# A nanobody interface on YceI

The target was the polyisoprenoid-binding protein YceI from Actinokineospora, possibly a single domain of it. The site lay mainly across its β-strands, where charged side chains surrounded a patch of glycine, threonine, leucine and proline.

Target sequence: MTAGVTPVAIELPESARYRLVPTRCSARFTVTKLGLFRVSGEFTVSSGAVSVADGVARVHAELDAASFRTAMSQRDKDIKSAKFLDVAVFPTLSYDGELVGDRIEGTLRVRDRLVPTDLALTVVHFGPDRVDATATARIDRFEAGLTKAKGIVGQFVDIALTVTLVRSEGERT

Starting nanobody: QVQLVESGGGLVQAEGSLRLSCLVSGDLFNYGYMGWYRQAPGKQREFVARILSETRIEYADSVRGRFTISKDNSKKTLYLQMGSLQPEDTAVYYCRLLTTDSYWGQGTQVTVSS

In silico complex, binder last:
């Protein structure tokens, strides 16, 4: 429930590095099936970083494609197959983006395609060494070439992210 | 190696029109997605228009109905047709190609006089 969450203003330093804490992150993907039912799956977040240089924040994150889980194991196998994610060939989904105004504008790589993906951020905590945030996005799975099951599974995928970032103590070698 | 070169800016009277062009050198023209942004003096760079796919085009509310974004894949060129220009549209206009990286052009000045 986000009703009790107050957005925190973001003031980026001119230079910083942050890393995701994977065990404190979640990535949920939701579609509508048959126009009626919401079906959700989650990926494990493998890694990620935010680098700030010259006041520009750039984001990179990776999801383990084989970690995808829903409530139904046969669906999980089908989605991981060559018909959909093809995890044997494409073991990661990756995101690269840049903070532009109050949004992150970027791309999500799904298999061998980039899908334009804006993240609407809500910063829950912004401190000197830690940032907690949630983010949402909506992507068009057809842009990733995932066109199977038209008429059964909806075109759009809703993404909900929860992330914790910790600042790297300016080690420079 | 990707370079973006904007052209077509200049001085125009209010209610006038301009067409901006952005030529993309290199192999990435159709790999990501492209758009136009602008920055007026003393203001932050702001979104103007972008093409996300063949069926998804977005405009900032302030330009919707007056500006049209398009591209010509054979010429590797992105366009912004700007109509009904007002003094508030005065800014440096930037072309952007977004892939796993963000590529920006150097910008072209548009000045709209009363």
């Amino acid at each position: 429930m986000t009703a009790g969450v107050t957005p925190v203003a973001i003031e980026l330093p001119e230079s910083a590095r942050y890393r995701l804490v994977p065990t404190r992150c979640s990535a949920r993907f939701t579609v509508t099936k048959l126009g009626l039912f919401r079906v959700s799956g989650e990926f494990t977040v493998s890694s990620g970083a935010v680098s700030v240089a010259d006041g520009v924040a750039r984001v990179h994150a990776e999801l383990d494609a084989a970690s995808f889980r829903t409530a139904m194991s046969q669906r999980d196998k089908d989605i991981k197959s060559a018909k959909f994610l093809d995890v044997a060939v494409f073991p990661t989904l990756s995101y690269d983006g840049e903070l532009v105004g109050d949004r992150i504008e970027g791309t999500l790589r799904v298999r061998d395609r980039l899908v334009p993906t804006d993240l609407a951020l809500t910063v829950v905590h912004f401190g000197p060494d830690r940032v907690d945030a949630t983010a949402t996005a909506r992507i068009d799975r057809f842009e990733a070439g995932l066109t199977k099951a038209k008429g059964i599974v909806g075109q759009f995928v809703d993404i909900a992210l929860t992330v914790t970032l910790v600042r790297s103590e300016g080690e420079r070698t | 190696q990707v370079q973006l070169v904007e052209s077509g800016g200049g001085l125009v009277q209010a209610e006038g029109s301009l067409r901006l062009s952005c030529l993309v050198s290199g192999d990435l023209f159709n790999y990501g997605y492209m758009g136009w942004y602008r920055q007026a003096p003393g203001k932050q760079r702001e979104f103007v228009a972008r093409i996300l796919s063949e069926t998804r085009i977005e405009y900032a509310d302030s330009v919707r109905g007056r500006f049209t974004i398009s591209k010509d894949n054979s010429k590797k060129t992105l366009y912004l047709q700007m109509g009904s220009l007002q003094p508030e549209d005065t800014a440096v206009y930037y072309c952007r190609l977004l892939t796993t990286d963000s590529y920006w052009g150097q910008g072209t000045q548009v000045t709209v006089s009363s």

Every structure and outcome here was computed, and none was measured at the bench. Numbering is sequential along each chain rather than by an antibody scheme, and all replacements were in the binder.

## CDR3 and the target strands

The T99->I variant, altered in CDR3, was predicted to bind far worse than the starting design. Binder T99 had made a backbone hydrogen bond to target T107, but the variant could not be placed reliably. Isoleucine has the same backbone, so its extra bulk or missing hydroxyl may have been responsible.

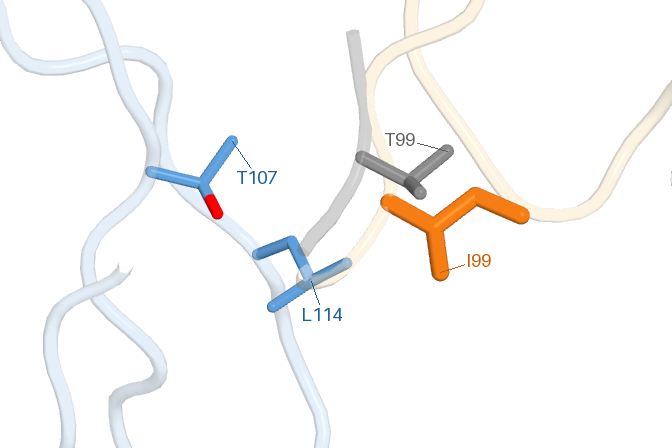
T99->I beside target T107 and L114, with the old side chain gray, the new one orange and target residues blue. Only one of the repeated predictions is pictured each time, with dashes for its possible hydrogen bonds; the text goes by what most predictions agree on, which may be fewer bonds.

Following L52->K/D101->T/S102->E, predicted binding was far weaker than at the start, with no dependable pose. In CDR2, L52 had rested on target P116, while in CDR3, D101 had paired with target R58 and S102 had hydrogen-bonded to target E98. Lysine against proline, a lost salt bridge and glutamate facing glutamate were all plausible, but inseparable, causes.

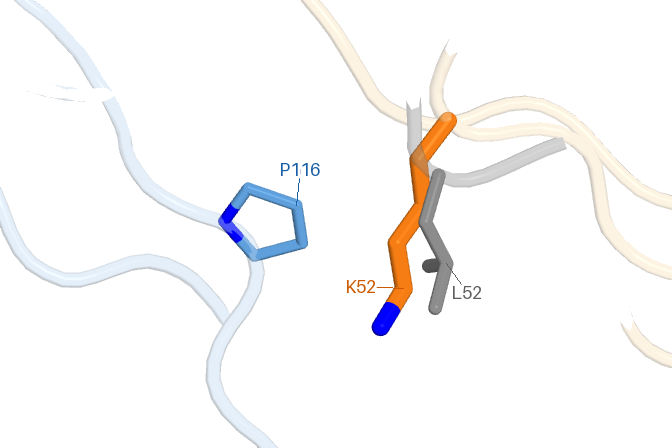
L52->K near target P116, laid onto the earlier design's pose.

L98->V, in CDR3, made for a far better predicted binder and became the best design so far. Leucine had lain against target G106 and T107, whereas valine packed only on G106. Binder R56 gained a hydrogen bond to the target P116 backbone, binder Y31 lost one to target R109, and binder E58 no longer sat close to the like-charged target D118. The shorter side chain may have let the nanobody settle more comfortably.

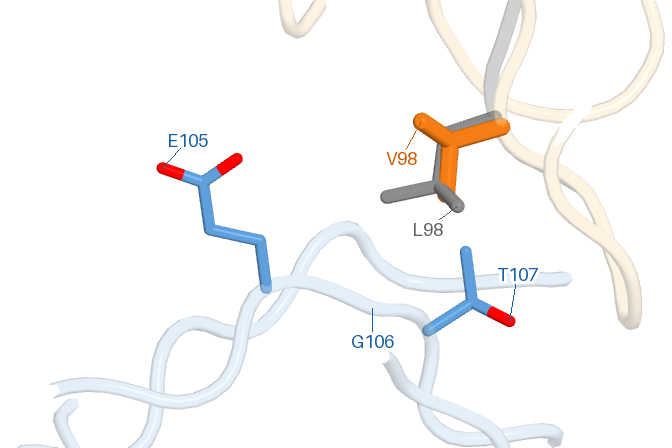
L98->V with target E105, G106 and T107.

The computed effect of T100->L was negligible, and threonine stayed. Both side chains packed on target D96 and L114, so added hydrophobic bulk at this CDR3 position found no new partner.

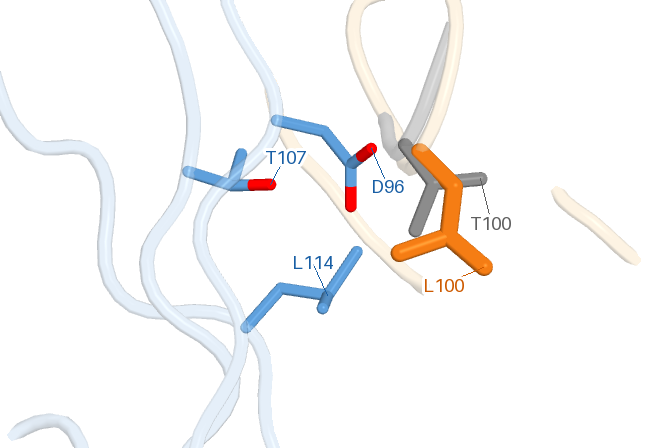
T100->L with target D96, T107 and L114.

The S102->F variant was predicted to bind better and was carried forward. Serine had by then only grazed target R58 and E98, whereas phenylalanine covered R58, D96, G97 and E98. Binder Y33 also gained a hydrogen bond to the target G106 backbone. Glycine leaves a strand's surface exposed, and a flat ring likely suited that opening between longer side chains.

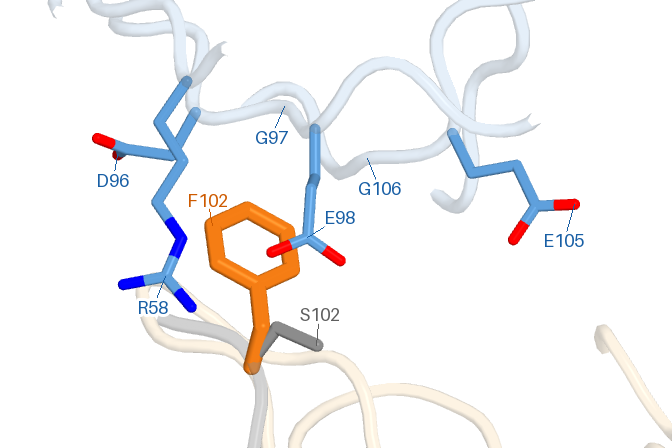
S102->F with target R58, D96, G97 and E98.

After F102->Y, binding was predicted to be weaker than with the best design so far. Tyrosine hydrogen-bonded to the target G97 backbone but stopped packing on D96. New hydrogen bonds from binder Y33, T55 and R56 to target D118, D140 and the R138 backbone, respectively, did not compensate. Accommodating the hydroxyl may have shifted the ring from a better fit.

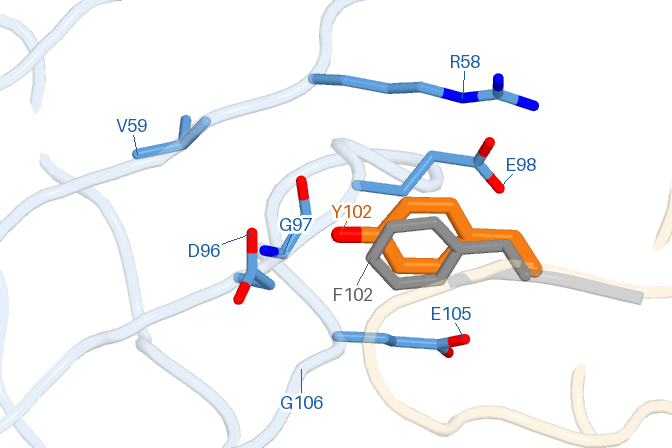
F102->Y with target R58, D96, G97 and E98.

## CDR1, CDR2 and the surface around target P116

L52->F/R56->V/F102->W made for a far poorer predicted binder, with no reliable placement. Valine could not reproduce the salt bridge from CDR2's R56 to target E143, or its hydrogen bond to the P116 backbone. Larger residues at binder 52 and 102 may also have crowded the interface, so no single replacement could be blamed.

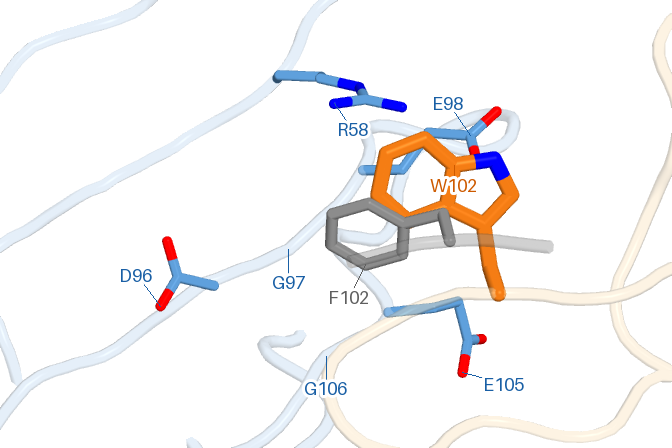
F102->W with target R58, D96, G97 and E98.

The modelled effect of G32->M/T99->L/F102->S was a large loss. In CDR1, glycine had brushed target L114, and methionine found no stable contact. Binder L99 kept the backbone bond to target T107 and added packing on L114, but S102 offered only a hydrogen bond to target E98 in place of the ring's broad coverage. Binder Y33 traded its contacts with target G106 and T107 for a hydrogen bond to D118, suggesting a shifted interface.

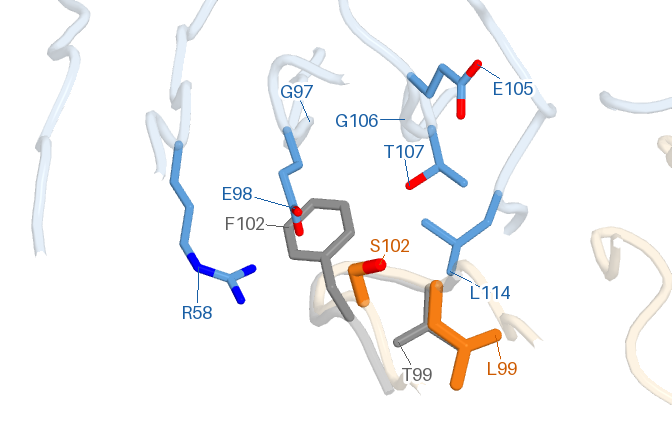
F102->S and T99->L with target R58, E98, T107 and L114.

The Y31->A variant was expected to bind about as well as the best design so far and was not adopted. The CDR1 tyrosine had packed on target L114, which alanine scarcely reached, so that contact appeared dispensable.

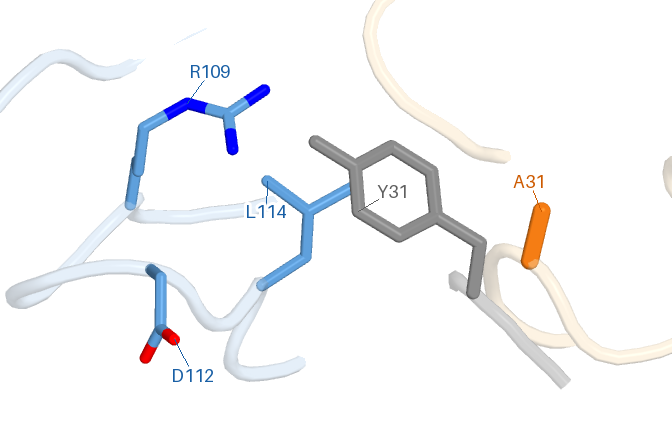
Y31->A with target R109, D112 and L114.

Following S53->D, in CDR2, predicted binding fell sharply. Serine had touched and hydrogen-bonded to target E143, whereas aspartate put a negative charge beside it. Repulsion was the likely cause, and a new hydrogen bond from binder Y33 to target D118 did not offset it.

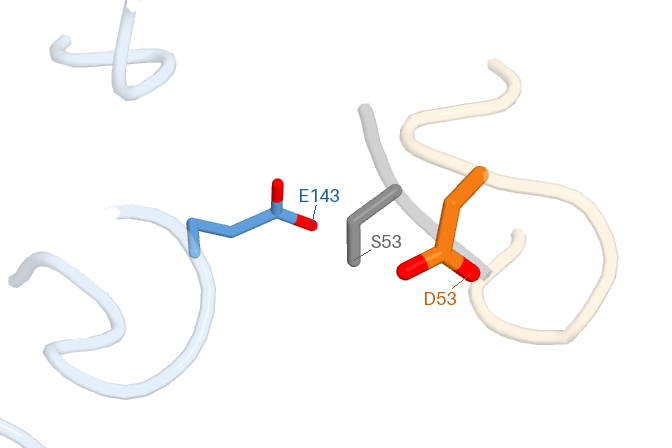
S53->D beside target E143.

Y31->A/S53->T/V98->A made for a better predicted binder and became the best design so far. Binder T53 gave up the hydrogen bond to target E143 but packed on both E143 and P116, while A31 and A98 only skimmed target L114 and T107. Binder Y33 now packed on target G106, framework Y37 reached target V100, and binder R96 hydrogen-bonded to the target E105 backbone. Since Y31->A alone had been neutral, the gain probably involved threonine's added methyl, closer seating over alanine 98, or both.

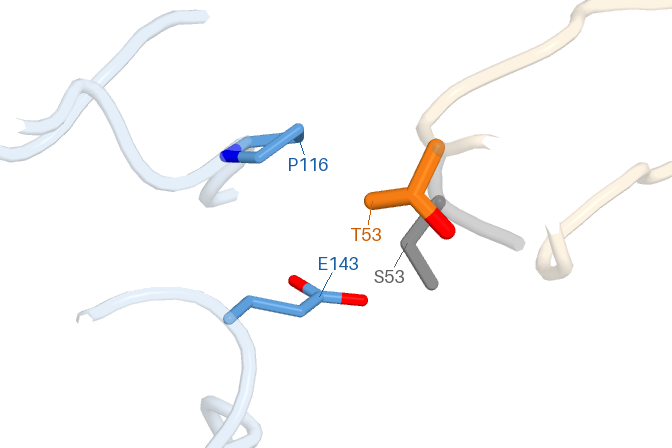
S53->T with target P116 and E143.

## The aromatic and charged contacts

The computed effect of F102->S was weaker binding than with the new best design. Serine kept a backbone hydrogen bond to target R58 and bonded to E98, but its packing shrank to E98 alone, where phenylalanine had also covered R58, D96, G97 and G106. Binder R96 lost its salt bridge to target E98 too, so the ring may have steadied neighbouring contacts.

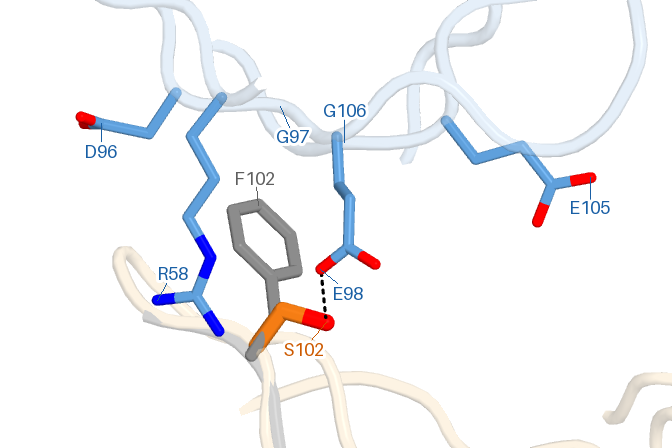
F102->S with target R58, D96, G97, E98 and G106.

The R50->N variant, altered in CDR2, was predicted to bind far worse, and no trustworthy pose emerged. Arginine had formed salt bridges with target E105 and D118, despite lying near the positive R103. Short, neutral asparagine could replace neither bridge, which suggested that they outweighed the nearby repulsion.

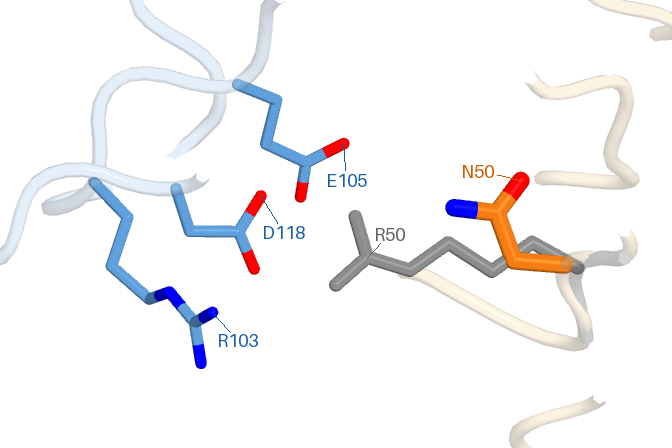
R50->N with target R103, E105 and D118, laid onto the earlier design's pose.

After L52->I, binding was expected to be far weaker. Both isomers packed on target P116, but binder R50 moved away from target R103 and lost its salt bridge to E105. Branching closer to the backbone may have disturbed CDR2, although the contacts only partly explained so large a drop.

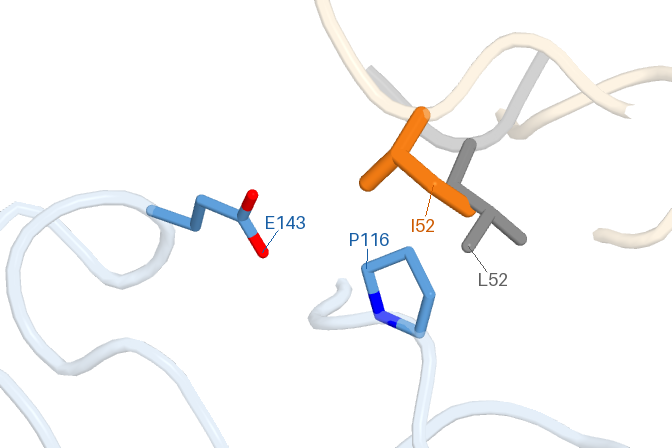
L52->I with target P116 and E143.

F102->G made for a far worse predicted binder that could not be positioned with confidence. Glycine removed the whole side chain covering the patch around target G97, and its flexibility may also have loosened the backbone bond to target R58.

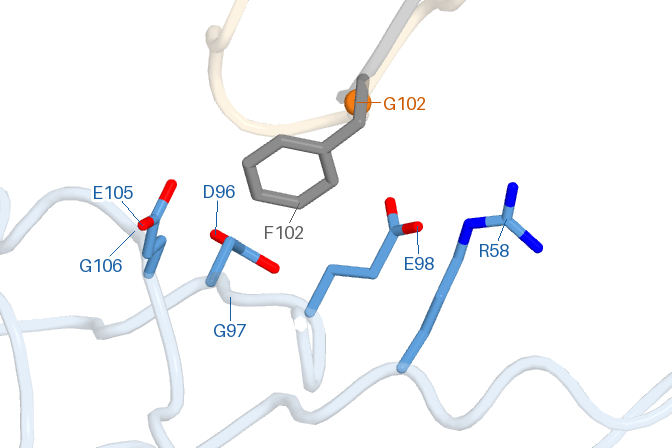
F102->G with target R58, D96, G97, E98 and G106.

The modelled effect of Y33->K/R96->Y/A98->T was a steep decline, again without a credible pose. In CDR1, Y33 had spanned target G106, T107 and P116, and in CDR3, R96 had bridged target E98 and E105. Losing both the ring and that charge seemed costly, while threonine added bulk near target T107, but their separate effects were unknown.

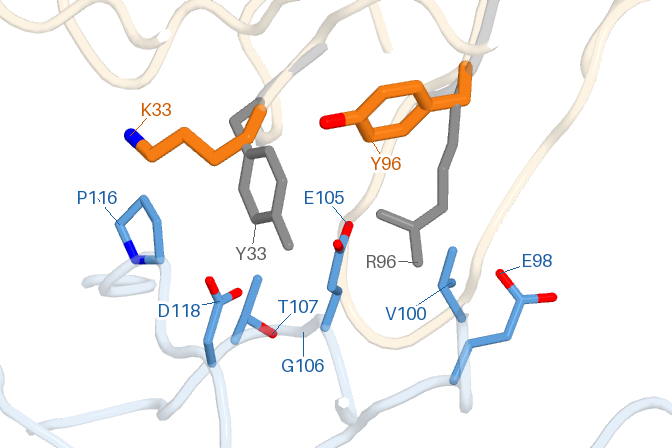
Y33->K and R96->Y with target E98, E105, G106, T107 and P116, laid onto the earlier design's pose.

The A31->L/A98->V/F102->S variant was predicted to bind far worse than the best design so far. Binder L31 still hardly reached target L114, V98 packed on target G106 again, and S102 covered only target E98. The contacts that binder Y33, Y37 and R96 had gained with Y31->A/S53->T/V98->A disappeared. The drop exceeded that of F102->S alone, consistent with valine holding the surfaces apart, though leucine could have contributed.

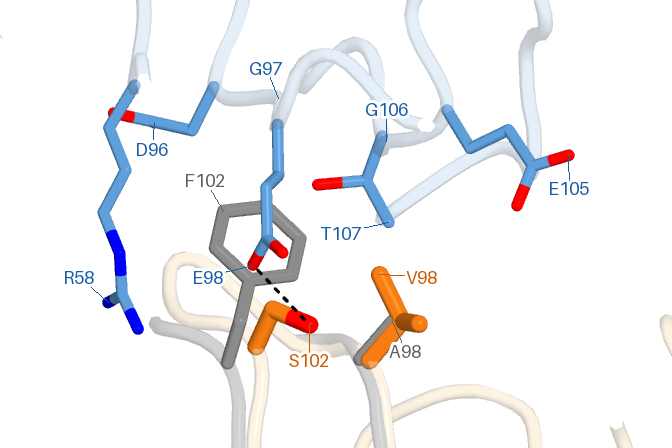
F102->S and A98->V with target R58, G97, E98, G106 and T107.

## What this surface favored

The best design overall carried Y31->A/S53->T/L98->A/S102->F. It had a confidently modelled interface and was predicted to bind far better than the start.

Final nanobody: QVQLVESGGGLVQAEGSLRLSCLVSGDLFNAGYMGWYRQAPGKQREFVARILTETRIEYADSVRGRFTISKDNSKKTLYLQMGSLQPEDTAVYYCRLATTDFYWGQGTQVTVSS

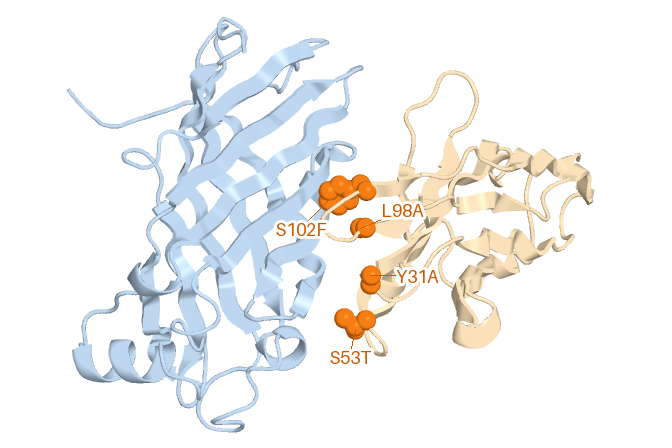
The final complex, with the target pale blue, the binder pale orange and side chains that differ from the start as orange spheres.

The predictions favored phenylalanine at binder 102, over target G97, ahead of tyrosine, serine or glycine. They favored a small residue at binder 98, beside target G106 and T107, leucine at 52 against target P116, and neutral threonine or serine at 53 beside target E143. Binder T99 was best kept, while positions 31 and 100 each tolerated a change in size.

Arginines met the target's acids: binder R50 paired with E105 and D118, R96 with E98 and E105, and R56 with E143. Binder Y33 covered the central patch, and framework Y37 and W104 packed on target V100 while hydrogen-bonding to E105 and E98, respectively. Of these, only R50 was tested alone. The predictions argued against removing its charge, placing an acid near target E143, putting isoleucine at binder 52 or 99, or trading the phenylalanine's packing for a hydrogen bond.